Client: These are the sequences I am starting from.
Target, thioredoxin from an alphaproteobacterium, possibly a single domain of it: MVTNSAGAAELIMVRQAGCPWCTLWDREIGSVYPKSDEGRFAPLRHLDIRAPLPAFVKEPVTVTPTFILVEGSREVGRITGYPGESFFWEMLSEILVLSSFTRGHPP
Starting antibody Fv, heavy chain then light chain: VH: QVQLQQSGAELARPGASVKLSCKASGYTFTDYAMSWVKQRTGQGLEWIGENEIMIDLTYHNEKFRGKATLTADKSSSTAYVQLSSLTSEDSAVYFCARTNIGGALAYWGQGTLVTVSA VL: DVLMTQTPLSLPVSLGDQASISCRSSQSLLKYNLNNLLEWYLQKPGQSPKLLIYKVSNRFSGVPDRFSGSGSGTDFTLKISRVEAEDLGVYYCFQNTYFPLTFGGGTKLEIK

Co-folded model of the target and the binder:
């Protein structure tokens, strides 16, 4: 269920071909992310580092992967690099606090 | 050794579609992106687009949006470009090229000639 | 789109000459961890292009040291210190920093 007033949320994964940490994320997180509450709230969108960022994303991306949580045409927060599975989920949870995300039954 | 073997020459009529293949060997197919490059006779090189095969994501030169569709079959290690609504301007040699880390086009197929004639 | 302009369009040489080919981009290729992703390719008649230089100045495997690249930002140069017959063909620069990726128009290296 998507509310018009909340705006769509996305997790933008900025990546590049041959990036080992991007590949590791794909293997450890990639298959489970769309099935998670976080992934249903903020579906993953891939973006090659050579492609332009959305205009409202002000800070450049200098490391791959970099994950940018966006909601309602704003950057809510970002995770620079892939710190491993447990730390990734923890960092994602921290930036989701700044969004409209609620665990279990999204509004 | 890295090898990219492209399909044979195509002769097509205007308005038709053609699907060109590029079979890769000598490396892990999904670890690298595949670019496609067009060259009309006696002309320069044009980048068509890139398929980031691991994640099934494509980027196109705007000139080729709607004209060229890039796909890949991971099980057969084969990349494809489908050219739709062919015109004489699509007559060219089409190359596949594997990108190395950082995007350089390090390995090239031999090219496929497409001839579109009324 | 980043426009890549090569000069000259044709470069007649004698074997053993030094050759220099220029490539200019319409915007800077300095982009953080993608800084100056500028490449040079050689295409001999009837053949596929071959990578010579990547990231401005790095020779690809098997490329003779008579080939050298230099430059930064918007201005790039390929030099061949002593032209050999196998070096004849069309040289293309290519920027790999911004989608869409773009080639220069080519420089034909040919015998006088």
């Amino acid at each position: 269920m998507v509310t018009n007033s909340a705006g769509a949320a996305e997790l933008i994964m900025v990546r590049q071909a041959g990036c080992p940490w991007c590949t590791l994320w794909d293997r450890e997180i990639g298959s489970v992310y769309p099935k998670s509450d976080e992934g249903r709230f903020a579906p993953l969108r891939h973006l090659d580092i050579r492609a332009p960022l959305p205009a409202f994303v002000k800070e450049p991306v200098t490391v791959t992967p970099t994950f940018i949580l966006v909601e309602g045409s704003r950057e809510v927060g970002r995770i620079t690099g892939y710190p491993g599975e447990s730390f990734f989920w923890e960092m994602l949870s921290e930036i989701l606090v700044l969004s409209s995300f609620t665990r279990g039954h999204p509004p | 050794q890295v090898q990219l073997q492209q399909s044979g020459a195509e002769l097509a009529r205007p308005g038709a579609s053609v699907k060109l293949s590029c079979k890769a060997s000598g490396y892990t197919f999904t670890d690298y992106a595949m670019s496609w490059v067009k060259q009309r006779t006696g002309q320069g090189l044009e980048w068509i687009g890139e398929n980031e095969i691991m994640i099934d994501l494509t980027y196109h030169n705007e000139k080729f949006r709607g004209k060229a569709t890039l796909t890949a079959d991971k099980s057969s290690s084969t990349a494809y470009v489908q050219l739709s609504s062919l015109t004489s301007e699509d007559s060219a040699v089409y190359f596949c090229a594997r990108t190395n880390i950082g995007g350089a086009l390090a390995y090239w197929g031999q090219g496929t000639l497409v001839t579109v004639s009324a | 789109d980043v426009l890549m302009t090569q000069t000259p369009l044709s470069l007649p040489v004698s074997l053993g000459d030094q050759a220099s080919i220029s490539c200019r981009s319409s915007q800077s290729l300095l982009k953080y961890n993608l800084n100056n992703l500028l490449e040079w390719y050689l295409q001999k008649p009837g053949q596929s292009p071959k990578l010579l230089i990547y990231k401005v100045s790095n020779r690809f495997s098997g490329v003779p040291d008579r080939f050298s690249g230099s430059g930064s930002g918007t201005d790039f140069t390929l030099k061949i210190s002593r032209v050999e017959a196998e070096d004849l063909g069309v040289y293309y620069c290519f920027q790999n920093t911004y989608f869409p990726l773009t080639f220069g128009g080519g420089t034909k290296l040919e015998i006088k």
How does this design sit on the target, and how far can the answers be trusted?

Consultant: Residues are numbered sequentially along each chain. The structures are computed models, and whether a substitution helps or hurts binding is likewise a computed prediction that no experiment has checked.

In the model, the antibody covers target strand residues Arg15, His46 and Asp48 and nearby loops, including Ile49 to Ala51 and Thr62. In CDR-H2, heavy-chain Glu50 and Glu52 both form salt bridges with the target's Arg50, although both also lie near its Asp48, a like charge. Heavy-chain Ile55 rests against Arg15 and His46, and heavy-chain Tyr59 packs against Asp48 and Ala51 while hydrogen-bonding to the backbone of Asp48. In CDR-H3, heavy-chain Ile101 touches the target's Gly18.

On the light chain, CDR-L1 residues Lys31, Tyr32, Asn33 and Leu34 meet the target around Ile49, Arg50 and Thr62. In CDR-L3, Asn96 hydrogen-bonds to Arg50, and Phe99 packs against Asp48, Arg50 and Ala51, with a backbone-to-backbone hydrogen bond to Arg50.

Client: Round one combines heavy-chain E52D + M54L with light-chain N33Y. What happens?

Consultant: The set is predicted to be neutral, so the parent stays. Heavy-chain Asp52 gives up the salt bridge with the target's Arg50 and moves against Ala17. Leu54, like Met54, makes only marginal contact. Light-chain Tyr33 loses Asn33's hydrogen bond to the Thr62 backbone but packs on Ile49 as well as Thr62. Perhaps the larger aromatic surface offsets the lost polar contacts.

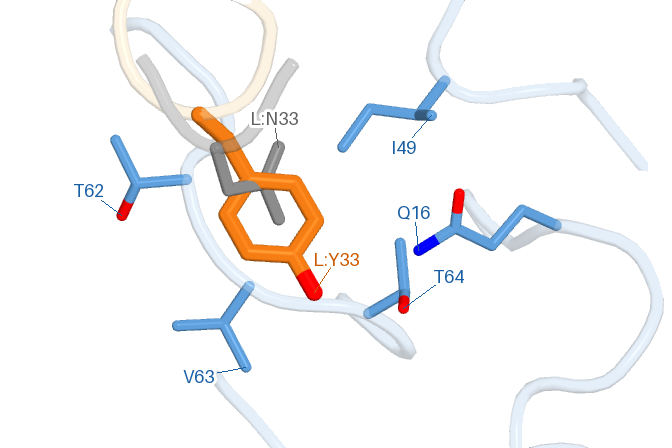
Light-chain N33Y, with the old side chain in gray, the new one in orange and target residues, including Ile49 and Thr62, in blue. Here and below, any dashes link polar atoms that lie close in one sampled model; the text goes by what most predictions agree on, which may be fewer bonds.

Client: Round two returns to the starting design with heavy-chain Y59W and light-chain Y32S + F99R.

Consultant: This combination is predicted to impair binding severely, and the parent is unchanged. The model cannot place the complex with confidence, so the new contacts are unknown. At stake are the contacts of heavy-chain Tyr59 and light-chain Phe99 around Asp48, Arg50 and Ala51, plus light-chain Tyr32's packing on Thr62. One plausible factor is that arginine at light-chain 99 puts a positive charge where an aromatic ring sat beside the target's own Arg50. The three changes cannot be separated.

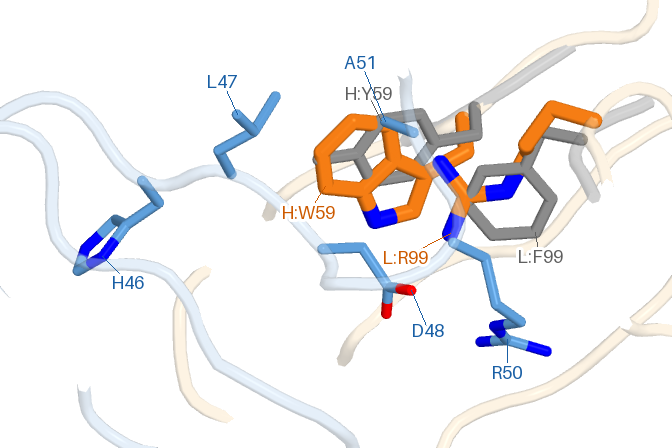
Light-chain F99R and heavy-chain Y59W laid onto the earlier design's pose, near target residues Asp48, Arg50 and Ala51.

Client: Round three tries heavy-chain E52D + light-chain N33Y, without the change at heavy-chain 54.

Consultant: Again the prediction is neutral, and the starting design remains the parent. Heavy-chain Asp52 exchanges the salt bridge with Arg50 for one with the target's Arg15, and also touches Ala17. Light-chain Tyr33 again trades a hydrogen bond for packing on Ile49 and Thr62. Keeping an acid at heavy-chain 52 may explain why a basic partner is still found.

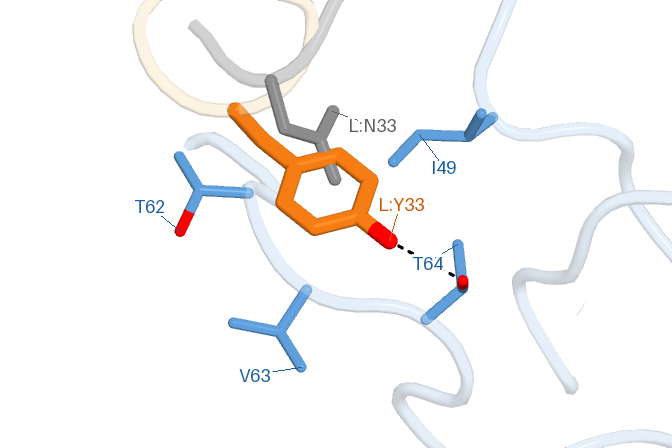
Light-chain N33Y, near target residues Ile49, Thr62, Val63 and Thr64.

Client: Round four places A33P + L57E on the heavy chain and L34G on the light chain.

Consultant: Together these are predicted to improve binding, and all three carry forward into a new parent. In CDR-H1, heavy-chain Pro33 packs on the target's Ala17, which Ala33 only grazed. In CDR-H2, Glu57 settles against His46, where Leu57 had little contact. The light chain pays for this: Gly34 has no side chain to cover Ile49 and Arg50, and Lys31 and Asn33 lose their hydrogen bonds to the backbones of Ile49 and Thr62. The gain may come from proline's larger nonpolar surface against Ala17, but no single substitution is isolated.

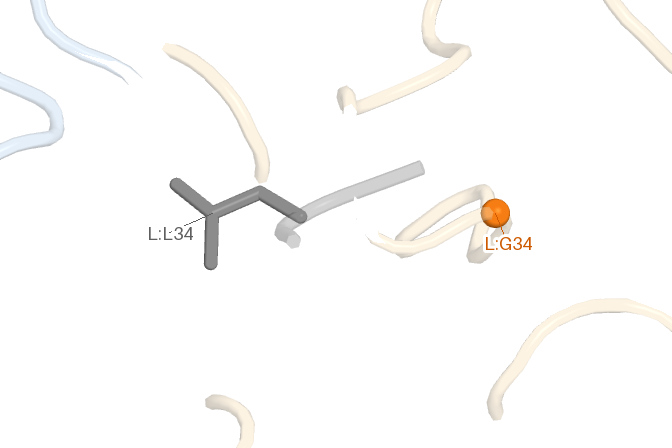
Light-chain L34G, with the old binder laid onto the new pose and no target residue close enough to be drawn.

Client: Round five adds heavy-chain I55V + light-chain Y32I to that parent.

Consultant: The pair is predicted to bind better, so both substitutions are kept. Heavy-chain Val55 still packs on Arg15 and His46 despite being smaller. Light-chain Ile32 leaves Thr62 and packs on Ile49, while the backbone of neighboring Asn33 gains a hydrogen bond with the backbone of Thr62. Heavy-chain Glu57 loses its packing on His46. A likely contributor is the match between two nonpolar side chains, light-chain Ile32 and the target's Ile49.

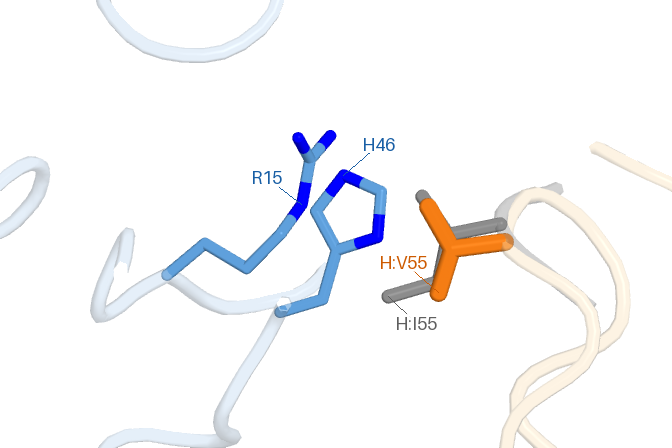
Heavy-chain I55V, near target residues Arg15 and His46.

Client: Round six brings back heavy-chain E52D + M54L, now with light-chain Y98F.

Consultant: On this parent, the trio is predicted to stabilize the complex, and it is carried forward. The contacts do not explain why. Heavy-chain Asp52 loses the salt bridge with Arg50 and stays near the like-charged Asp48. Leu54 still only grazes Arg15, light-chain Phe98 touches Arg50 as lightly as Tyr98 did, and heavy-chain Ile101 no longer packs on Gly18. The same heavy-chain pair was neutral in round one, but there it came with N33Y on a different parent, so the credit cannot be assigned to Y98F.

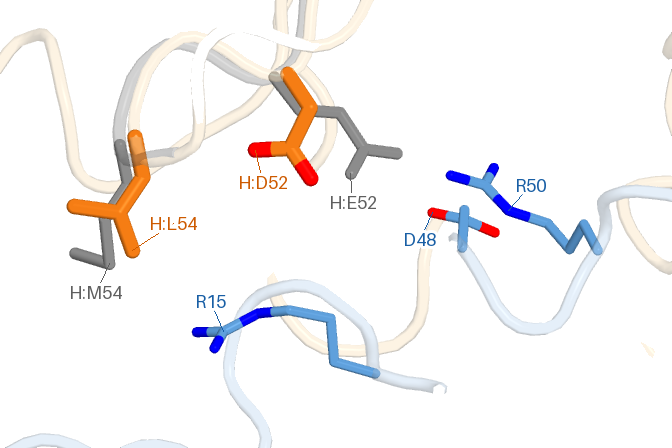
Heavy-chain E52D and M54L, near target residues Arg15, Asp48 and Arg50.

Client: Round seven changes two CDR-H1 residues, Y32N + P33A on the heavy chain.

Consultant: That is predicted to be deleterious, so Tyr32 and Pro33 stay. Ala33 only brushes Ala17, where Pro33 packed, and Asn32 adds no more than a light touch there. The heavy-chain Asp31 backbone gains a hydrogen bond with the backbone of Gly18. Across the interface, though, light-chain Ile32 moves from Ile49 to Thr62, Lys31 loses its packing on Thr62, and Asn33 loses its backbone hydrogen bond. Less nonpolar cover over Ala17 would fit both this result and round four, though Y32N may share the blame.

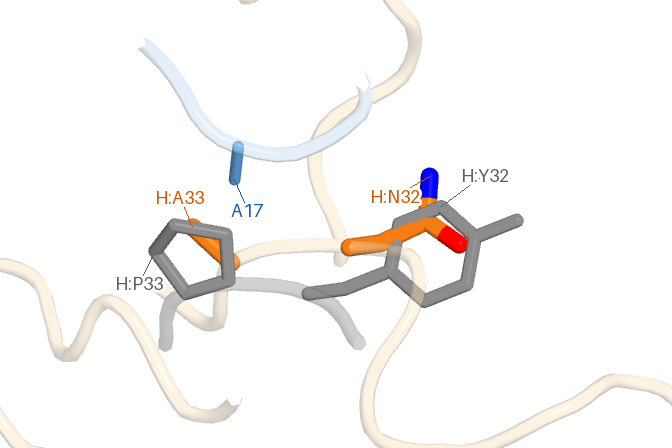
Heavy-chain P33A and Y32N, near target residue Ala17.

Client: Round eight is heavy-chain Y32N + M34I with light-chain N33Y.

Consultant: No real change is expected: the set is predicted to be neutral, and the parent stands. Neither heavy-chain position has steady target contact before or after. Light-chain Tyr33 keeps the backbone hydrogen bond with Thr62, packs on Val63 and hydrogen-bonds to the backbone of Thr64, while Lys31 loses its packing on Thr62. The added contacts bring no predicted gain, and the model does not show why.

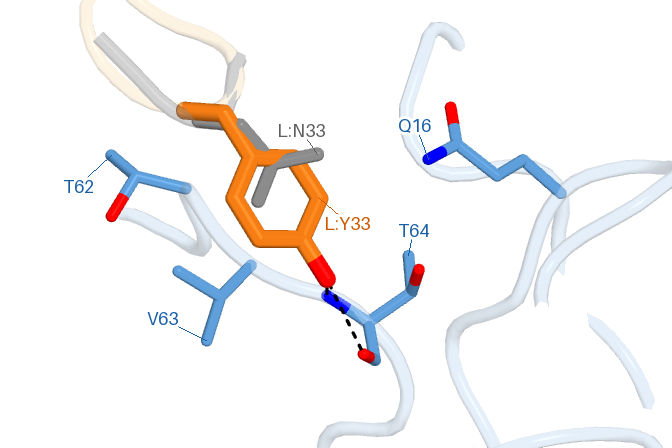
Light-chain N33Y, near target residues Gln16, Thr62, Val63 and Thr64.

Client: Round nine joins heavy-chain E57T + Y59N to light-chain F99E.

Consultant: Binding is predicted to be far worse, and the parent is retained. No trustworthy pose emerges, so the new contacts cannot be read. Heavy-chain Glu57 was only grazing His46, whereas Tyr59 and light-chain Phe99 both packed on Asp48 and Ala51. Asparagine and glutamate lack the aromatic rings that covered this patch, which may be the main loss.

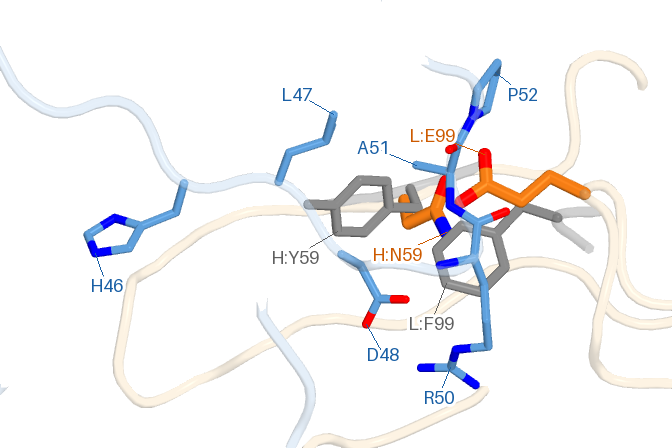
Light-chain F99E and heavy-chain Y59N laid onto the earlier design's pose, near target residues Asp48, Arg50 and Ala51.

Client: Round ten stays within CDR-H2, with heavy-chain E50L + Y59F.

Consultant: The pair is predicted to destabilize the complex strongly, leaving the parent as it was. The model is again too uncertain to show what replaces the old contacts. Still, leucine has no charge with which to keep Glu50's salt bridge to the target's Arg50, and phenylalanine lacks the hydroxyl of Tyr59, which hydrogen-bonded to the Asp48 backbone. Either loss could matter; the round does not separate them.

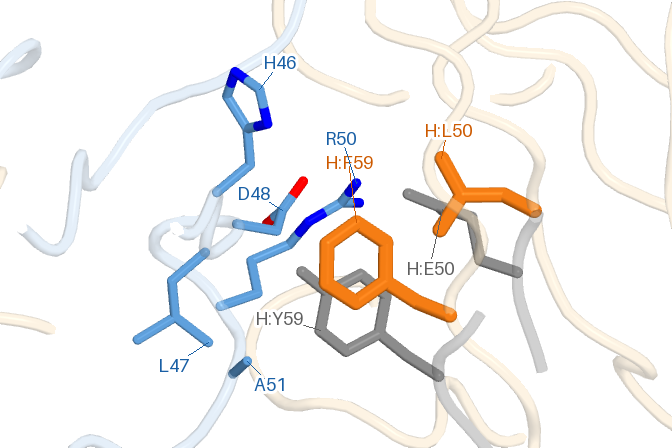
Heavy-chain Y59F and E50L, near target residues Asp48, Arg50 and Ala51.

Client: Round eleven uses aromatic replacements: heavy-chain E57Y with light-chain T97W + F99Y.

Consultant: A large loss of binding is predicted, and none of the three is kept. The pose is not reliable enough to interpret. Heavy-chain Glu57 and light-chain Thr97 had only slight contact with His46 and Arg50, respectively, while Phe99 was well packed. Bulkier side chains at the first two positions may crowd the interface, but the tyrosine at light-chain 99 could also be responsible.

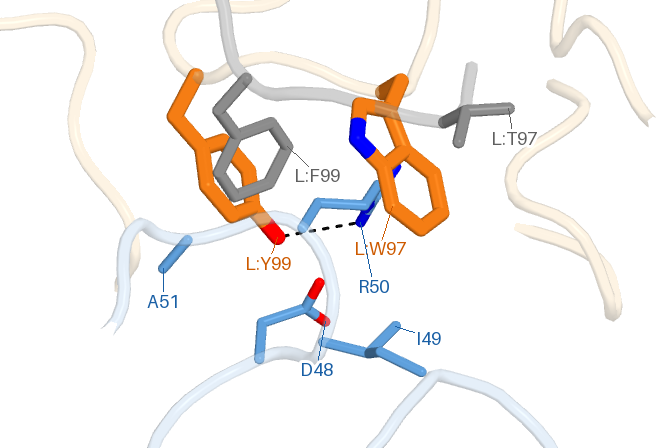
Light-chain F99Y and T97W, near target residues Asp48, Ile49, Arg50 and Ala51.

Client: Round twelve pairs heavy-chain Y59F + I101T with light-chain I32M.

Consultant: This set is predicted to be strongly deleterious, so the parent holds. Here the pose can be read. Heavy-chain Phe59 still packs on Asp48 and Ala51 but loses the hydrogen bond to the Asp48 backbone. Light-chain Met32 loses steady contact with Ile49, and nearby Lys31 and Asn33 lose their contacts with Thr62. Heavy-chain Thr101 only skims Ala17 and Gly18. The missing tyrosine hydroxyl is a reasonable suspect, alongside the disturbed CDR-L1.

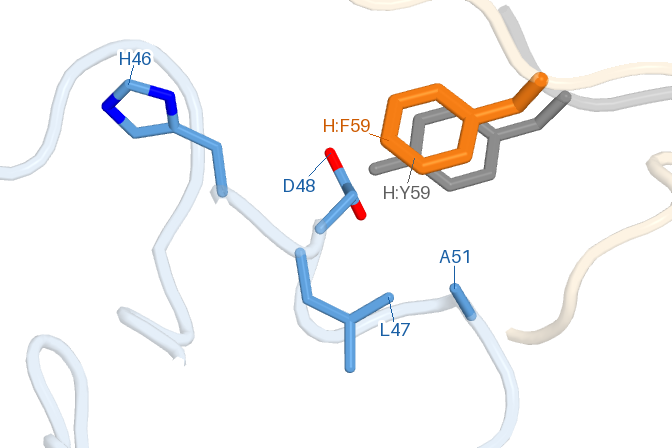
Heavy-chain Y59F, near target residues His46, Leu47, Asp48 and Ala51.

Client: Round thirteen makes three CDR-H2 substitutions on the heavy chain: L54E + V55H + Y59N.

Consultant: They are predicted to impair binding, and the parent does not change. His55 gains a hydrogen bond to the target's Arg15 but gives up Val55's packing on Arg15 and His46. Asn59 has no steady contact, so Tyr59's packing and hydrogen bond both disappear, and Glu54 loses even Leu54's light touch on Arg15. One new polar contact probably does not repay the lost packing.

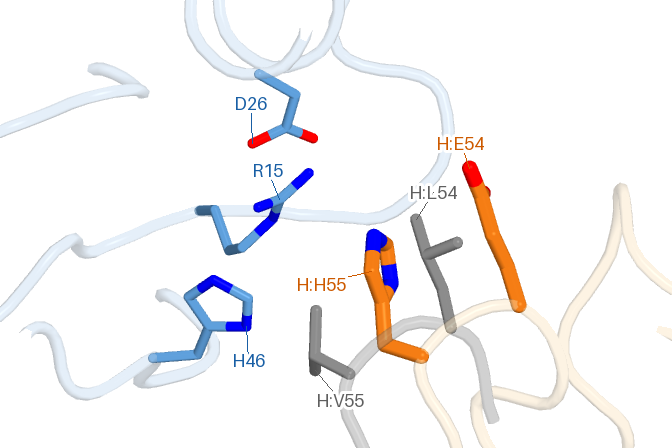
Heavy-chain V55H and L54E, near target residues Arg15, Asp26 and His46.

Client: Round fourteen has heavy-chain I101F with light-chain T97M + F99Y.

Consultant: Despite a busier interface, this is predicted to bind far worse, and the parent stays. Heavy-chain Phe101 packs on Gln16, Gly18 and Cys19. Light-chain Tyr99 keeps all of Phe99's contacts and adds hydrogen bonds to Asp48 and Arg50, while Met97 still only grazes Arg50. In CDR-L1, Ile32 shifts from Ile49 to Thr62, Lys31 loses its packing there, and Asn33 loses its backbone hydrogen bond. The contacts at position 99 cannot account for so large a drop; the CDR-L1 shift may contribute.

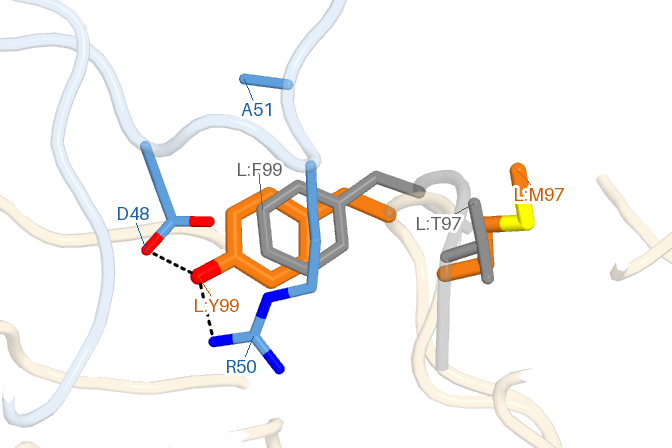
Light-chain F99Y and T97M, near target residues Asp48, Arg50 and Ala51.

Client: Round fifteen takes heavy-chain V55I and light-chain F99K + L101Q.

Consultant: The outcome is predicted to be much worse binding, and the parent is kept. No dependable pose is available. V55I merely restores the starting residue, and light-chain Leu101 had only slight contact with Arg50. F99K is the more drastic change, replacing a ring packed on Asp48, Arg50 and Ala51 with a flexible charged chain, so it is the likelier culprit, though not an isolated one.

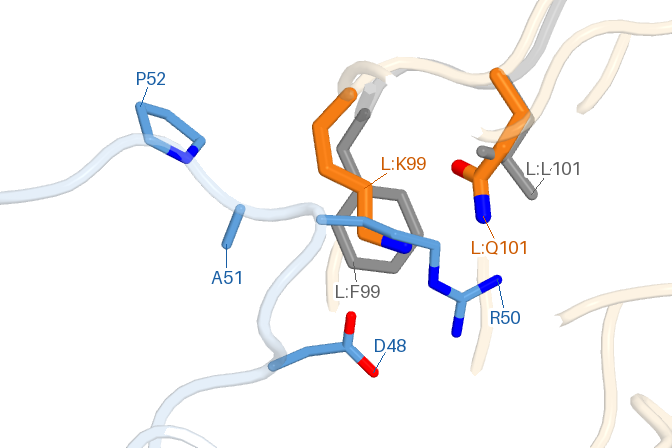
Light-chain F99K and L101Q laid onto the earlier design's pose, near target residues Asp48, Arg50 and Ala51.

Client: Round sixteen changes adjacent CDR-L1 residues, I32F + N33Y on the light chain.

Consultant: The pair is predicted to be deleterious, and neither substitution is adopted. Phe32 packs on Thr62 instead of Ile49. Tyr33 has no steady contact, so Asn33's backbone hydrogen bond with Thr62 is gone. Lys31 moves from Thr62 to Ile49. Since N33Y appeared in three neutral sets, the larger Phe32 may be what upsets the loop here.

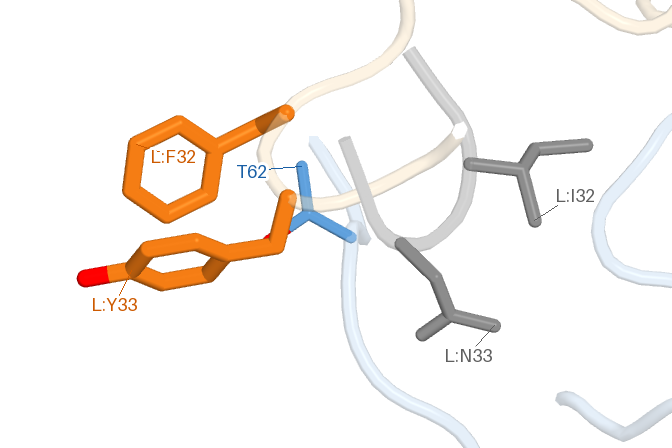
Light-chain I32F and N33Y, with the old binder laid onto the new pose, near target residue Thr62.

Client: Which design stands at the end?

Consultant: The parent set in round six is the overall best, and it is predicted to bind far better than the starting design. It carries heavy-chain A33P + E52D + M54L + I55V + L57E and light-chain Y32I + L34G + Y98F.
Best design, heavy chain then light chain: VH: QVQLQQSGAELARPGASVKLSCKASGYTFTDYPMSWVKQRTGQGLEWIGENDILVDETYHNEKFRGKATLTADKSSSTAYVQLSSLTSEDSAVYFCARTNIGGALAYWGQGTLVTVSA VL: DVLMTQTPLSLPVSLGDQASISCRSSQSLLKINGNNLLEWYLQKPGQSPKLLIYKVSNRFSGVPDRFSGSGSGTDFTLKISRVEAEDLGVYYCFQNTFFPLTFGGGTKLEIK

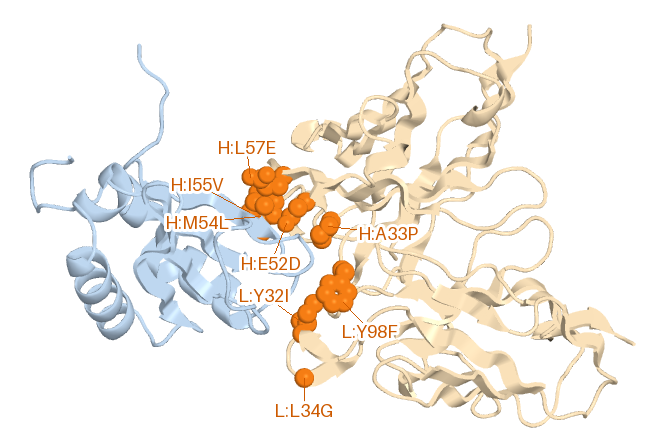
The whole final complex, with the target in pale blue, the binder in pale orange and the side chains that differ from the start as orange spheres.

Client: So what does this target want from a binder?

Consultant: The predictions favor an aromatic anchor on each chain around the target's Asp48, Arg50 and Ala51. Heavy-chain 59 should stay tyrosine, which supplies both a ring and a hydroxyl; every set replacing it with tryptophan, phenylalanine or asparagine is predicted to do worse. Light-chain 99 should stay phenylalanine. Sets with arginine, glutamate, lysine or tyrosine there all fall far behind, even when tyrosine keeps the contacts. Other substitutions came along each time, so the pattern is strong but not proof for either position.

An acid at heavy-chain 50 suits the target's Arg50, although leucine was tried there only alongside Y59F. Light-chain Asn96 also hydrogen-bonds to that arginine and was never varied. Heavy-chain 52 tolerates either acid.

Around the edges, the predictions favor compact nonpolar side chains: proline at heavy-chain 33 against Ala17, valine at heavy-chain 55 against Arg15 and His46, and isoleucine at light-chain 32 against Ile49. Serine, methionine and phenylalanine at light-chain 32 all appear in losing sets. Asparagine at light-chain 33 is adequate, and tyrosine there brings no predicted benefit.

What to avoid, then, is disturbing the two aromatic anchors, or trading packed nonpolar surface for an isolated polar contact. Nor should contacts simply be counted: round fourteen gained several and is still predicted to bind far worse, while round six lost some and is predicted to improve.